Student: The target is an HD-GYP domain-containing protein from Pseudothermotoga sp.: MVKHPVNDVLKSTCEVIRYHHERWDGKGYPDGLKGTEIPLSARIVKLADVFDALTSDRCYRNAYSPEGAIEIMKSDADAFDPEILELFLKRTFFMFLERRKQGESHKTKSVSD

The starting nanobody is: QVQLQESGGGLVQPGGSLRLSCAASGRTSSVKNMSWFRQAPGKEREFVATAILKSGRTFYADSVQGRFTVSRDNAKNTVYLQMNSLKPEDTAVYYCAIVVLSSSGGIYEYWGQGTQVTVSS

Predicted starting complex, target first:
Amino acid sequence: MVKHPVNDVLKSTCEVIRYHHERWDGKGYPDGLKGTEIPLSARIVKLADVFDALTSDRCYRNAYSPEGAIEIMKSDADAFDPEILELFLKRTFFMFLERRKQGESHKTKSVSD
Amino acid sequence: QVQLQESGGGLVQPGGSLRLSCAASGRTSSVKNMSWFRQAPGKEREFVATAILKSGRTFYADSVQGRFTVSRDNAKNTVYLQMNSLKPEDTAVYYCAIVVLSSSGGIYEYWGQGTQVTVSS
Repeated sequence: MVKHPVNDVLKSTCEVIRYHHERWDGKGYPDGLKGTEIPLSARIVKLADVFDALTSDRCYRNAYSPEGAIEIMKSDADAFDPEILELFLKRTFFMFLERRKQGESHKTKSVSD
Repeated sequence: QVQLQESGGGLVQPGGSLRLSCAASGRTSSVKNMSWFRQAPGKEREFVATAILKSGRTFYADSVQGRFTVSRDNAKNTVYLQMNSLKPEDTAVYYCAIVVLSSSGGIYEYWGQGTQVTVSS
């Protein structure tokens, strides 16, 4: 029987819904999956979900700075797949460079620690 | 699980300075960042600054860049907001917050009670 592409999409969607709160270190929920036990789609969505939660306005507060959100995520890097985190940070950094055309920004201050 | 307490608010004239404190207590091992937000009457609570406790990196909203400085005392689990060259537009209730990426998933935000800063001639 030939696998139907719609079935693959539905499986991936269900895996994201169920597992995107799992942590790479195994301390997440619902099943406490650790490392590569977590479906790849869920590992990817977790990064986007956390970043979006920080950088979007909420009814009770406006967004954190994107640079601050990145550093908050890095401060608890054990929550994330390290390879996907590296790729996400690279892509996010590229997006900031393209959007910031006028001189230096907040990042210069964080480097001078 | 984590409690935050702001202090140091008050009345100050334009051009003046004030230092706010935010002290964390309770389960402080999970405190890895601390941020300041502020809310003026009739406005949304807006981002002011973030400090990352381990690295010491800091980030500021454009409106306060160059005037406000965050510093930390990790031994006391306390972060300070030094506010210089204050303007009437800085009048607000100032809140501190932390973000925790917990085992129960997502993000959790813990907030203090707020401290009033009034900049008025």

Numbering each chain sequentially, how does the binder sit?

Tutor: Every structure and outcome here is computed, not measured in a lab. The binder's CDR3 lays Val99 and Ile107 across the target's Val50, Ala53, Leu54, Tyr64 and Ile72, while its Glu109 pairs with target Arg61. CDR1 and CDR2 meet the target helix around Glu71 and Ser75, and framework residues cover the loop from Tyr60 to Ser65. Each round changes the template, the best binder so far.

Student: Suppose threonine 58 becomes serine. Would this be a poorer binder?

Tutor: No, it is predicted to be about as good. Neither side chain at this CDR2 position keeps a steady target contact. The template stays.

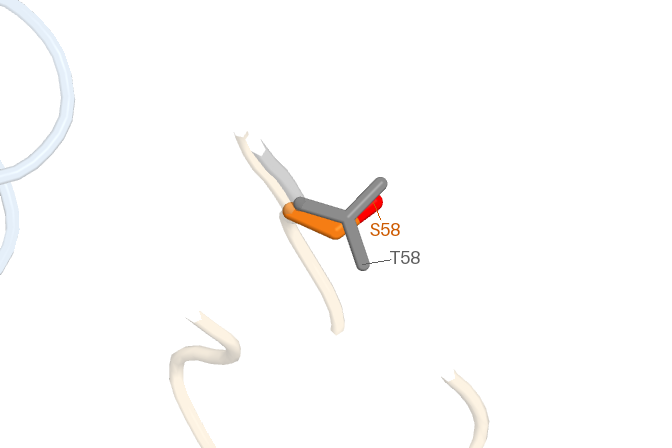
Threonine 58 to serine, with the old side chain gray and the new orange; target residues, blue in these close-ups, are too distant to appear. These views use one predicted model apiece and draw its polar contacts as dashes; the discussion ignores those that don't recur across predictions.

Student: Rate lysine 32 to threonine, arginine 57 to glutamate and isoleucine 107 to arginine: helps, hurts or neutral?

Tutor: Hurts badly in the prediction, leaving no reliable binding mode. The set removes salt bridges to target Asp76 and Glu71, and puts a charge where Ile107 meets Val50, Ala53 and Leu54. Any of these could be responsible.

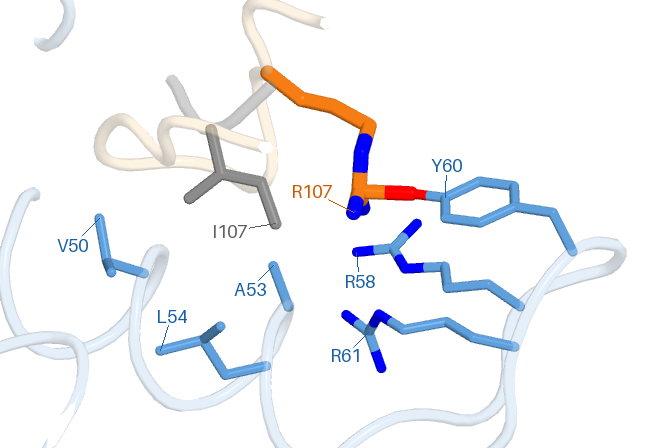
Isoleucine 107 to arginine, with target Val50, Ala53 and Leu54.

Student: How does serine 35 to arginine, with glycine 56 to tyrosine and glycine 105 to alanine, compare with the template?

Tutor: It falls far short in predicted affinity, and its placement is uncertain. Gly56 has no steady contact and Gly105 only grazes the target. Ser35 rests against target Tyr64, where arginine may not fit, though that change isn't isolated.

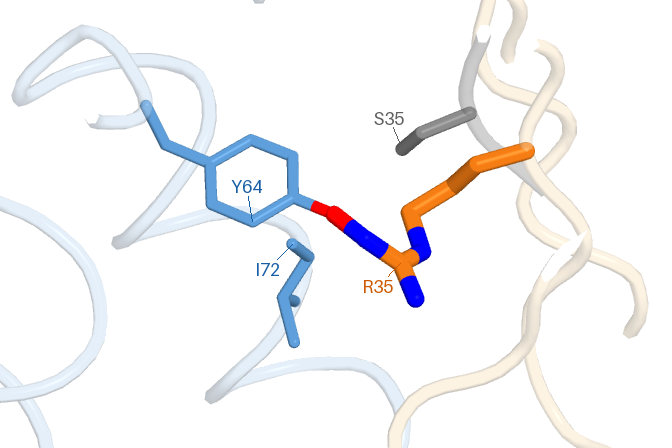
Serine 35 to arginine, with target Tyr64 and Ile72.

Student: Is valine 99 to leucine an improvement?

Tutor: No, a predicted step backward. Leucine touches the same target Leu54, Tyr64 and Ile72, and contacts even appear elsewhere, so the contacts don't explain it. Perhaps the shorter valine fits better.

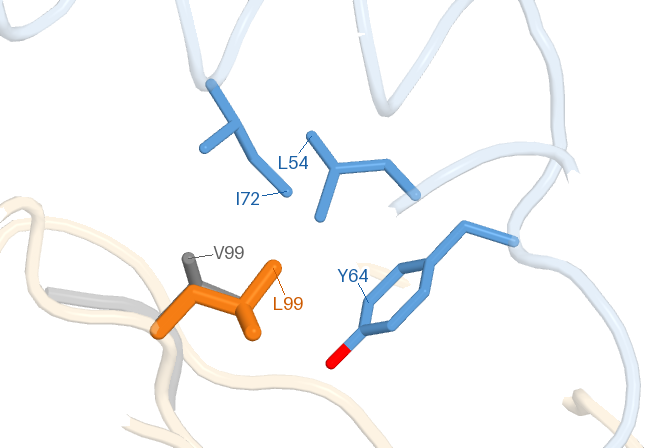
Valine 99 to leucine, with target Leu54, Tyr64 and Ile72.

Student: Is binding diminished by arginine 57 to lysine, serine 103 to proline and glutamate 109 to glutamine?

Tutor: Yes, greatly, by the prediction. Lys57 keeps the salt bridge to target Glu71, and position 103 stays peripheral. Gln109 hydrogen-bonds to target Tyr60, Arg61 and Tyr64, but cannot form a salt bridge. I suspect the lost charge, although proline could also distort CDR3.

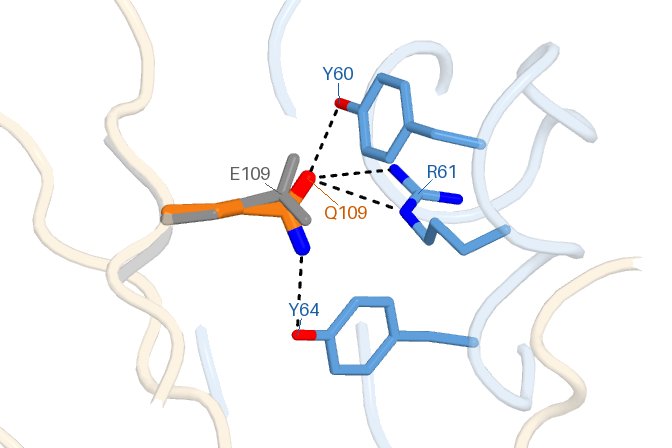
Glutamate 109 to glutamine, with target Tyr60, Arg61 and Tyr64.

Student: Suppose we have asparagine 33 to glycine, arginine 57 to histidine and phenylalanine 59 to tyrosine. A poorer binder?

Tutor: Yes, predicted to be much poorer, with no trustworthy arrangement. The original residues all touch one target helix: Asn33 at Ile72, Arg57 at Glu71, and Phe59 at Glu67, Gly68 and Glu71. Disturbing them together may loosen that hold.

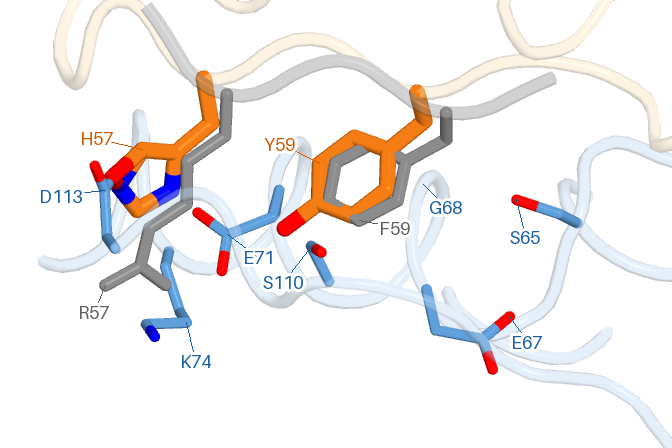
Phenylalanine 59 to tyrosine and arginine 57 to histidine, with target Glu67, Gly68 and Glu71.

Student: How would you rate glycine 106 to leucine?

Tutor: Neutral, as modelled. This CDR3 position trades a backbone hydrogen bond with target His21 for contact with Asp49 and Val50, perhaps an even exchange. Glycine stays.

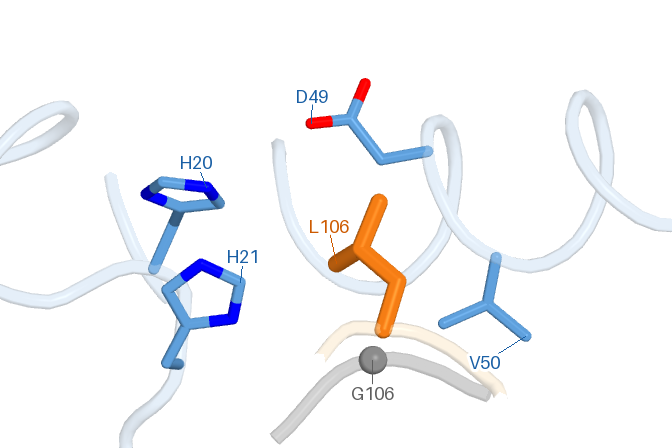
Glycine 106 to leucine, with target His21, Asp49 and Val50.

Student: How does serine 35 to glutamate compare with the template?

Tutor: Its predicted affinity is far lower. Glutamate still lies against target Tyr64, but a larger, charged side chain probably sits poorly beside that ring.

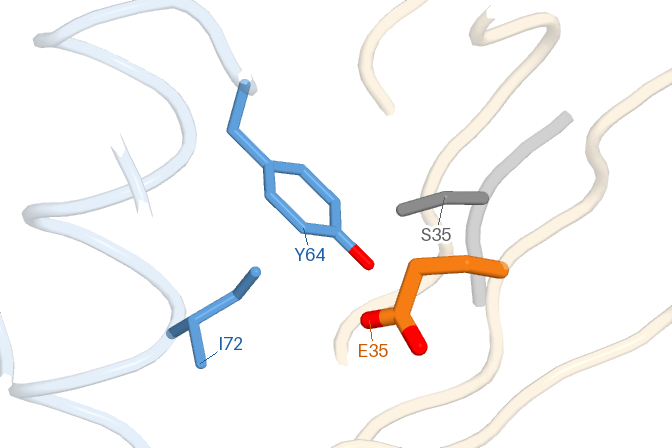
Serine 35 to glutamate, with target Tyr64 and Ile72.

Student: Does asparagine 33 to aspartate improve things?

Tutor: No, it is computed to be on par. The similarly shaped aspartate keeps CDR1's contact with target Ile72, and binder Glu109 gains a hydrogen bond to target Tyr64 without evident benefit. Asparagine stays.

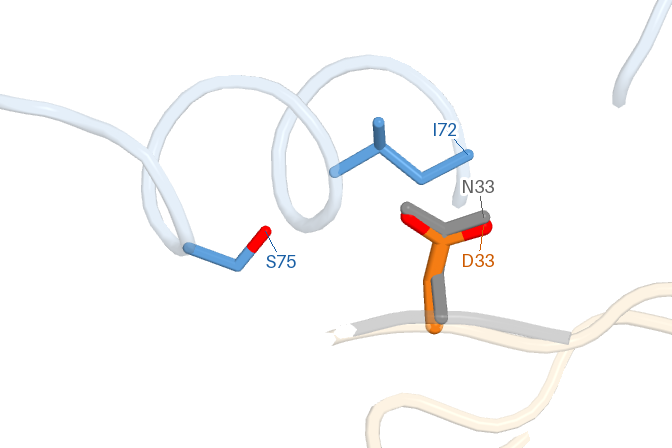
Asparagine 33 to aspartate, with target Ile72 and Ser75.

Student: Do serine 35 to phenylalanine, serine 103 to glutamate and glycine 106 to asparagine diminish binding?

Tutor: Yes, sharply in the model, which finds no dependable fit. Crowding at target Tyr64 would agree with the other replacements of Ser35, but the CDR3 changes near target His21 and Tyr29 may contribute.

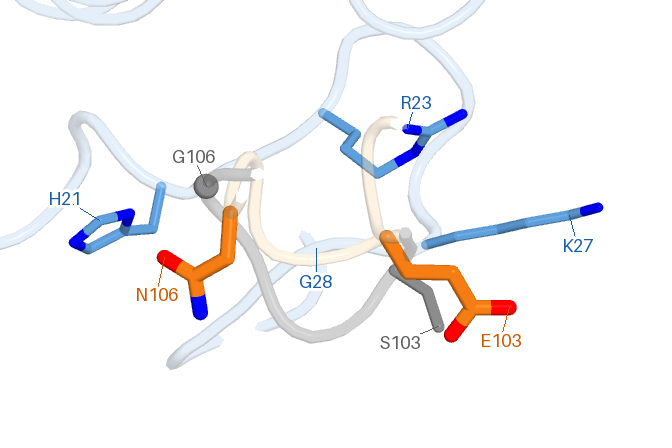
Serine 103 to glutamate and glycine 106 to asparagine, with target His21, Arg23 and Lys27.

Student: Suppose we combine asparagine 33 to leucine, leucine 101 to glutamate and isoleucine 107 to proline. Poorer?

Tutor: Yes, far poorer is the prediction, and the docking is unresolved. Leu101 lies against target Asp76 and Phe80, unpromising neighbors for an acid, while proline could spoil Ile107's hydrophobic contacts. Neither can be separated from the change beside target Ile72.

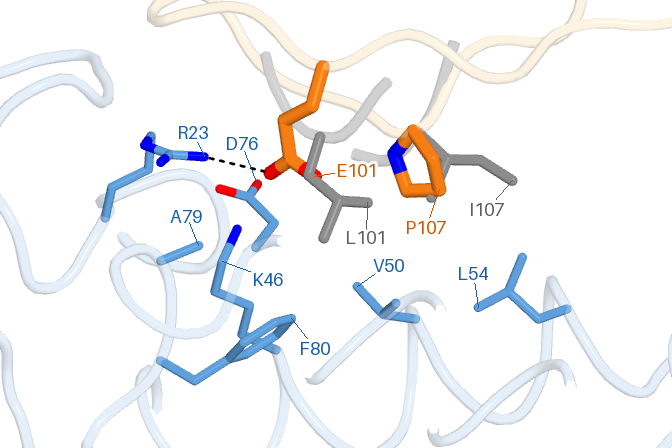
Leucine 101 to glutamate and isoleucine 107 to proline, with target Val50, Leu54, Asp76 and Phe80.

Student: Rate phenylalanine 59 to histidine, serine 103 to lysine and glycine 105 to serine.

Tutor: Helps, by the prediction, and this becomes the template. His59 keeps contact with target Glu67, gives up Gly68 and Glu71, and hydrogen-bonds to Ser65, which phenylalanine's ring cannot do. Lys103 and Ser105 only skim the target. Elsewhere, binder Glu44, Ile52 and Glu109 gain contacts with target Asn62, Ser75 and Tyr64, respectively. The credit belongs to the set.

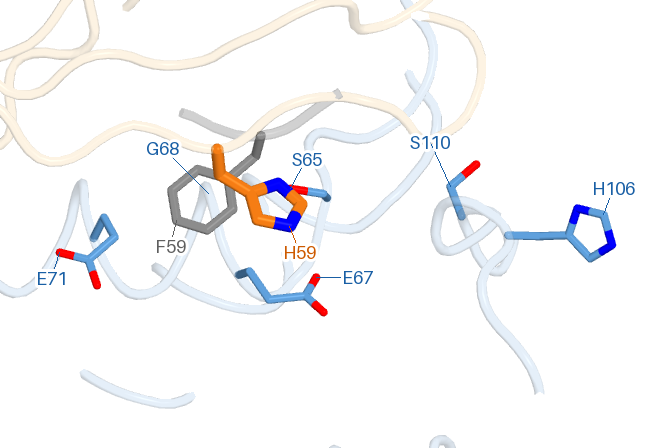
Phenylalanine 59 to histidine, with target Ser65, Glu67, Gly68 and Glu71.

Student: How do leucine 101 to phenylalanine, lysine 103 to proline and serine 105 to glycine compare with that template?

Tutor: They fall short in predicted affinity. Phe101 adds target Val50, Ile72 and Met73 to its neighbors, but binder Glu109 loses its bond to target Tyr64. Positions 103 and 105 still touch only lightly, so an altered loop shape may outweigh the extra contact.

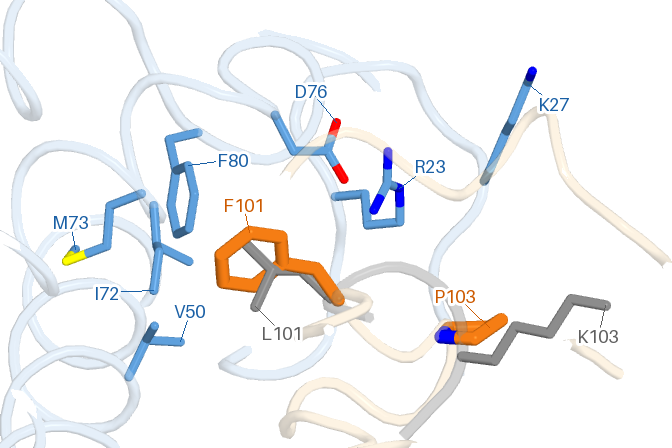
Leucine 101 to phenylalanine and lysine 103 to proline, with target Arg23, Val50, Ile72 and Phe80.

Student: Is glutamate 109 to tyrosine an improvement?

Tutor: No, a large predicted step backward, with no convincing complex. Glutamate hydrogen-bonds to target Tyr60 and Tyr64 and pairs with Arg61. Like glutamine, tyrosine lacks the negative charge, suggesting that the salt bridge matters.

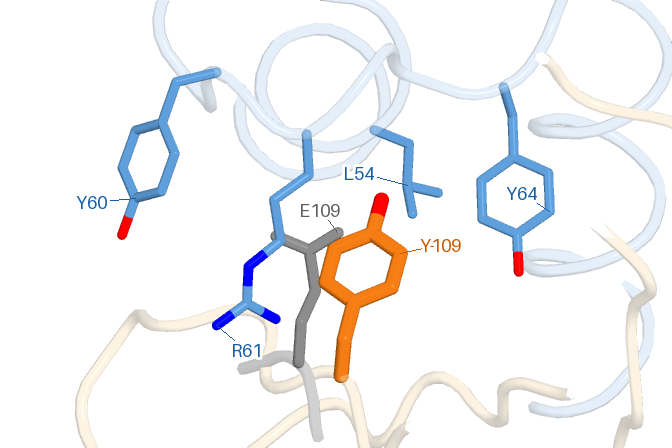
Glutamate 109 to tyrosine, with target Tyr60, Arg61 and Tyr64.

Student: Is binding diminished by isoleucine 52 to asparagine?

Tutor: No, it is predicted to be enhanced, and the template takes this change. The CDR2 isoleucine lies against target Glu71, Ile72 and Ser75. Asparagine gives up Ile72 but hydrogen-bonds to both the backbone and side chain of Glu71, so an amide seems better suited to this polar stretch.

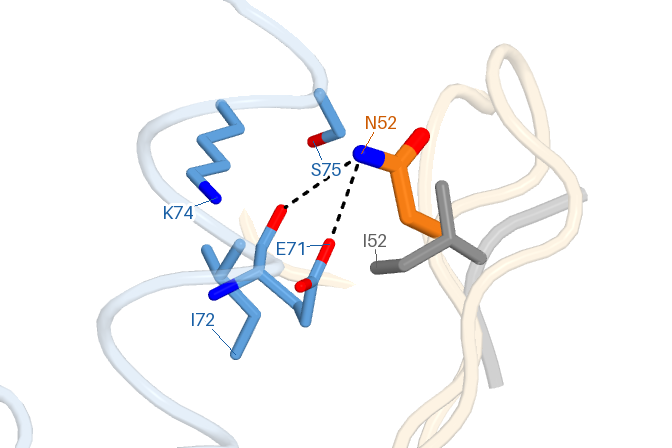
Isoleucine 52 to asparagine, with target Glu71, Ile72 and Ser75.

Student: Suppose leucine 101 becomes aspartate. A poorer binder?

Tutor: Yes, expected to be much poorer, and it cannot be placed reliably. In this template Leu101 rests on target Val50. Aspartate probably loses that hydrophobic contact and may be repelled by target Asp76.

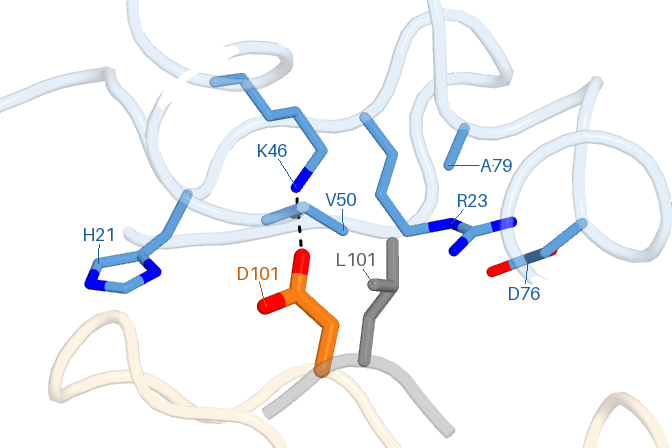
Leucine 101 to aspartate, with target Val50 and Asp76.

Student: And how would you rate leucine 101 to isoleucine?

Tutor: Neutral in the prediction. Isoleucine keeps target Val50, reaches Asp76, Ala79 and Phe80, and makes a backbone hydrogen bond to Arg23. Similar size and hydrophobicity seem to count for more than added contacts. Leucine stays.

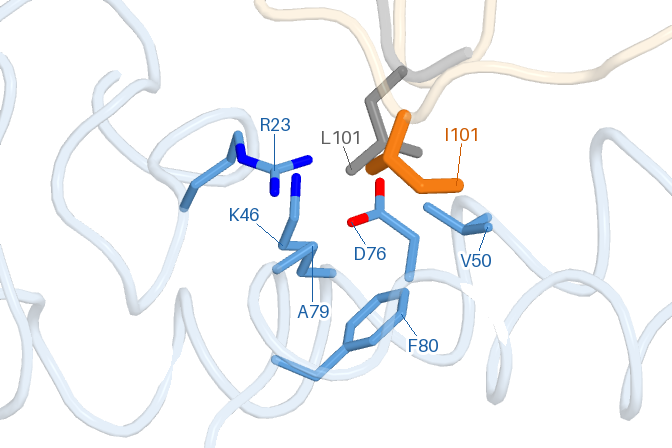
Leucine 101 to isoleucine, with target Arg23, Val50, Asp76, Ala79 and Phe80.

Student: How do valine 99 to phenylalanine, serine 102 to leucine and lysine 103 to leucine compare with the template?

Tutor: They fall far short in predicted affinity. Phe99 loses target Leu54, Leu102 remains marginal, and Leu103 lacks Lys103's backbone hydrogen bond to target Tyr29. Binder Thr50 and His59 also lose their links to target Ile72 and Ser65. Bulk at 99 may displace the binder, but the changes aren't separable.

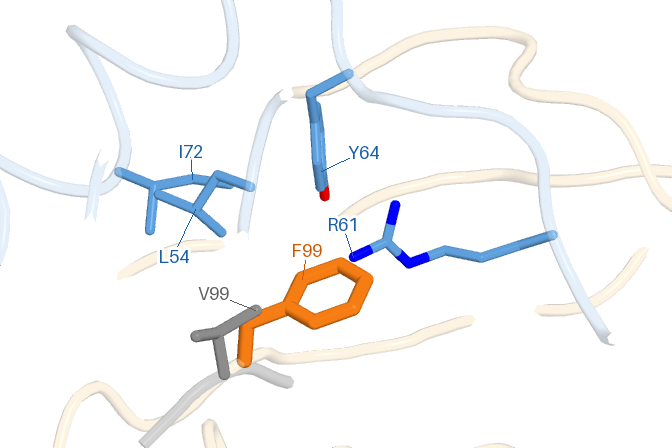
Valine 99 to phenylalanine, with target Leu54, Tyr64 and Ile72.

Student: Which design is best overall?

Tutor: The one carrying Asn52, His59, Lys103 and Ser105, predicted to bind far better than the start, with a confidently modelled interface: QVQLQESGGGLVQPGGSLRLSCAASGRTSSVKNMSWFRQAPGKEREFVATANLKSGRTHYADSVQGRFTVSRDNAKNTVYLQMNSLKPEDTAVYYCAIVVLSKSSGIYEYWGQGTQVTVSS

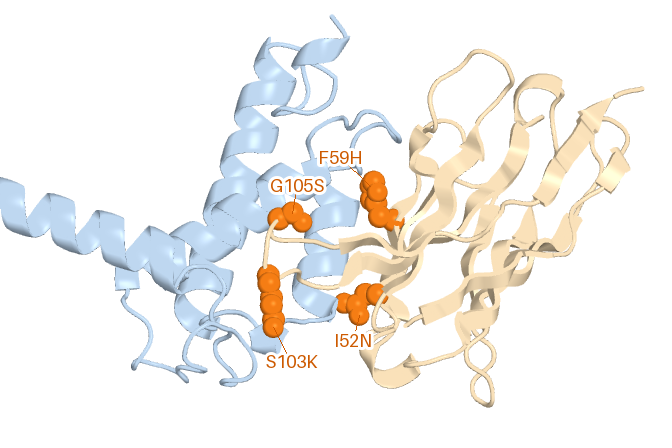
The final complex, with the target pale blue, the binder pale orange and side chains that differ from the start as orange spheres.

Student: So what does this target want?

Tutor: The predictions favor hydrophobic CDR3 side chains over the target's Val50, Leu54 and Ile72: valine at 99, leucine or isoleucine at 101, and Ile107, though that one is never changed alone. They favor glutamate at 109 facing target Arg61, a small Ser35 beside target Tyr64, and asparagine at 52 bonding to target Glu71. His59, Lys103 and Ser105 are supported only as a group. The binder's Lys32 and its framework Phe37, Arg45, Phe47 and Trp111 also carry contacts, without individual tests. Positions 33, 58 and 106 tolerate some variation. The predictions argue against enlarging 35 or 99, placing an acid at 101, or removing the charge at 109.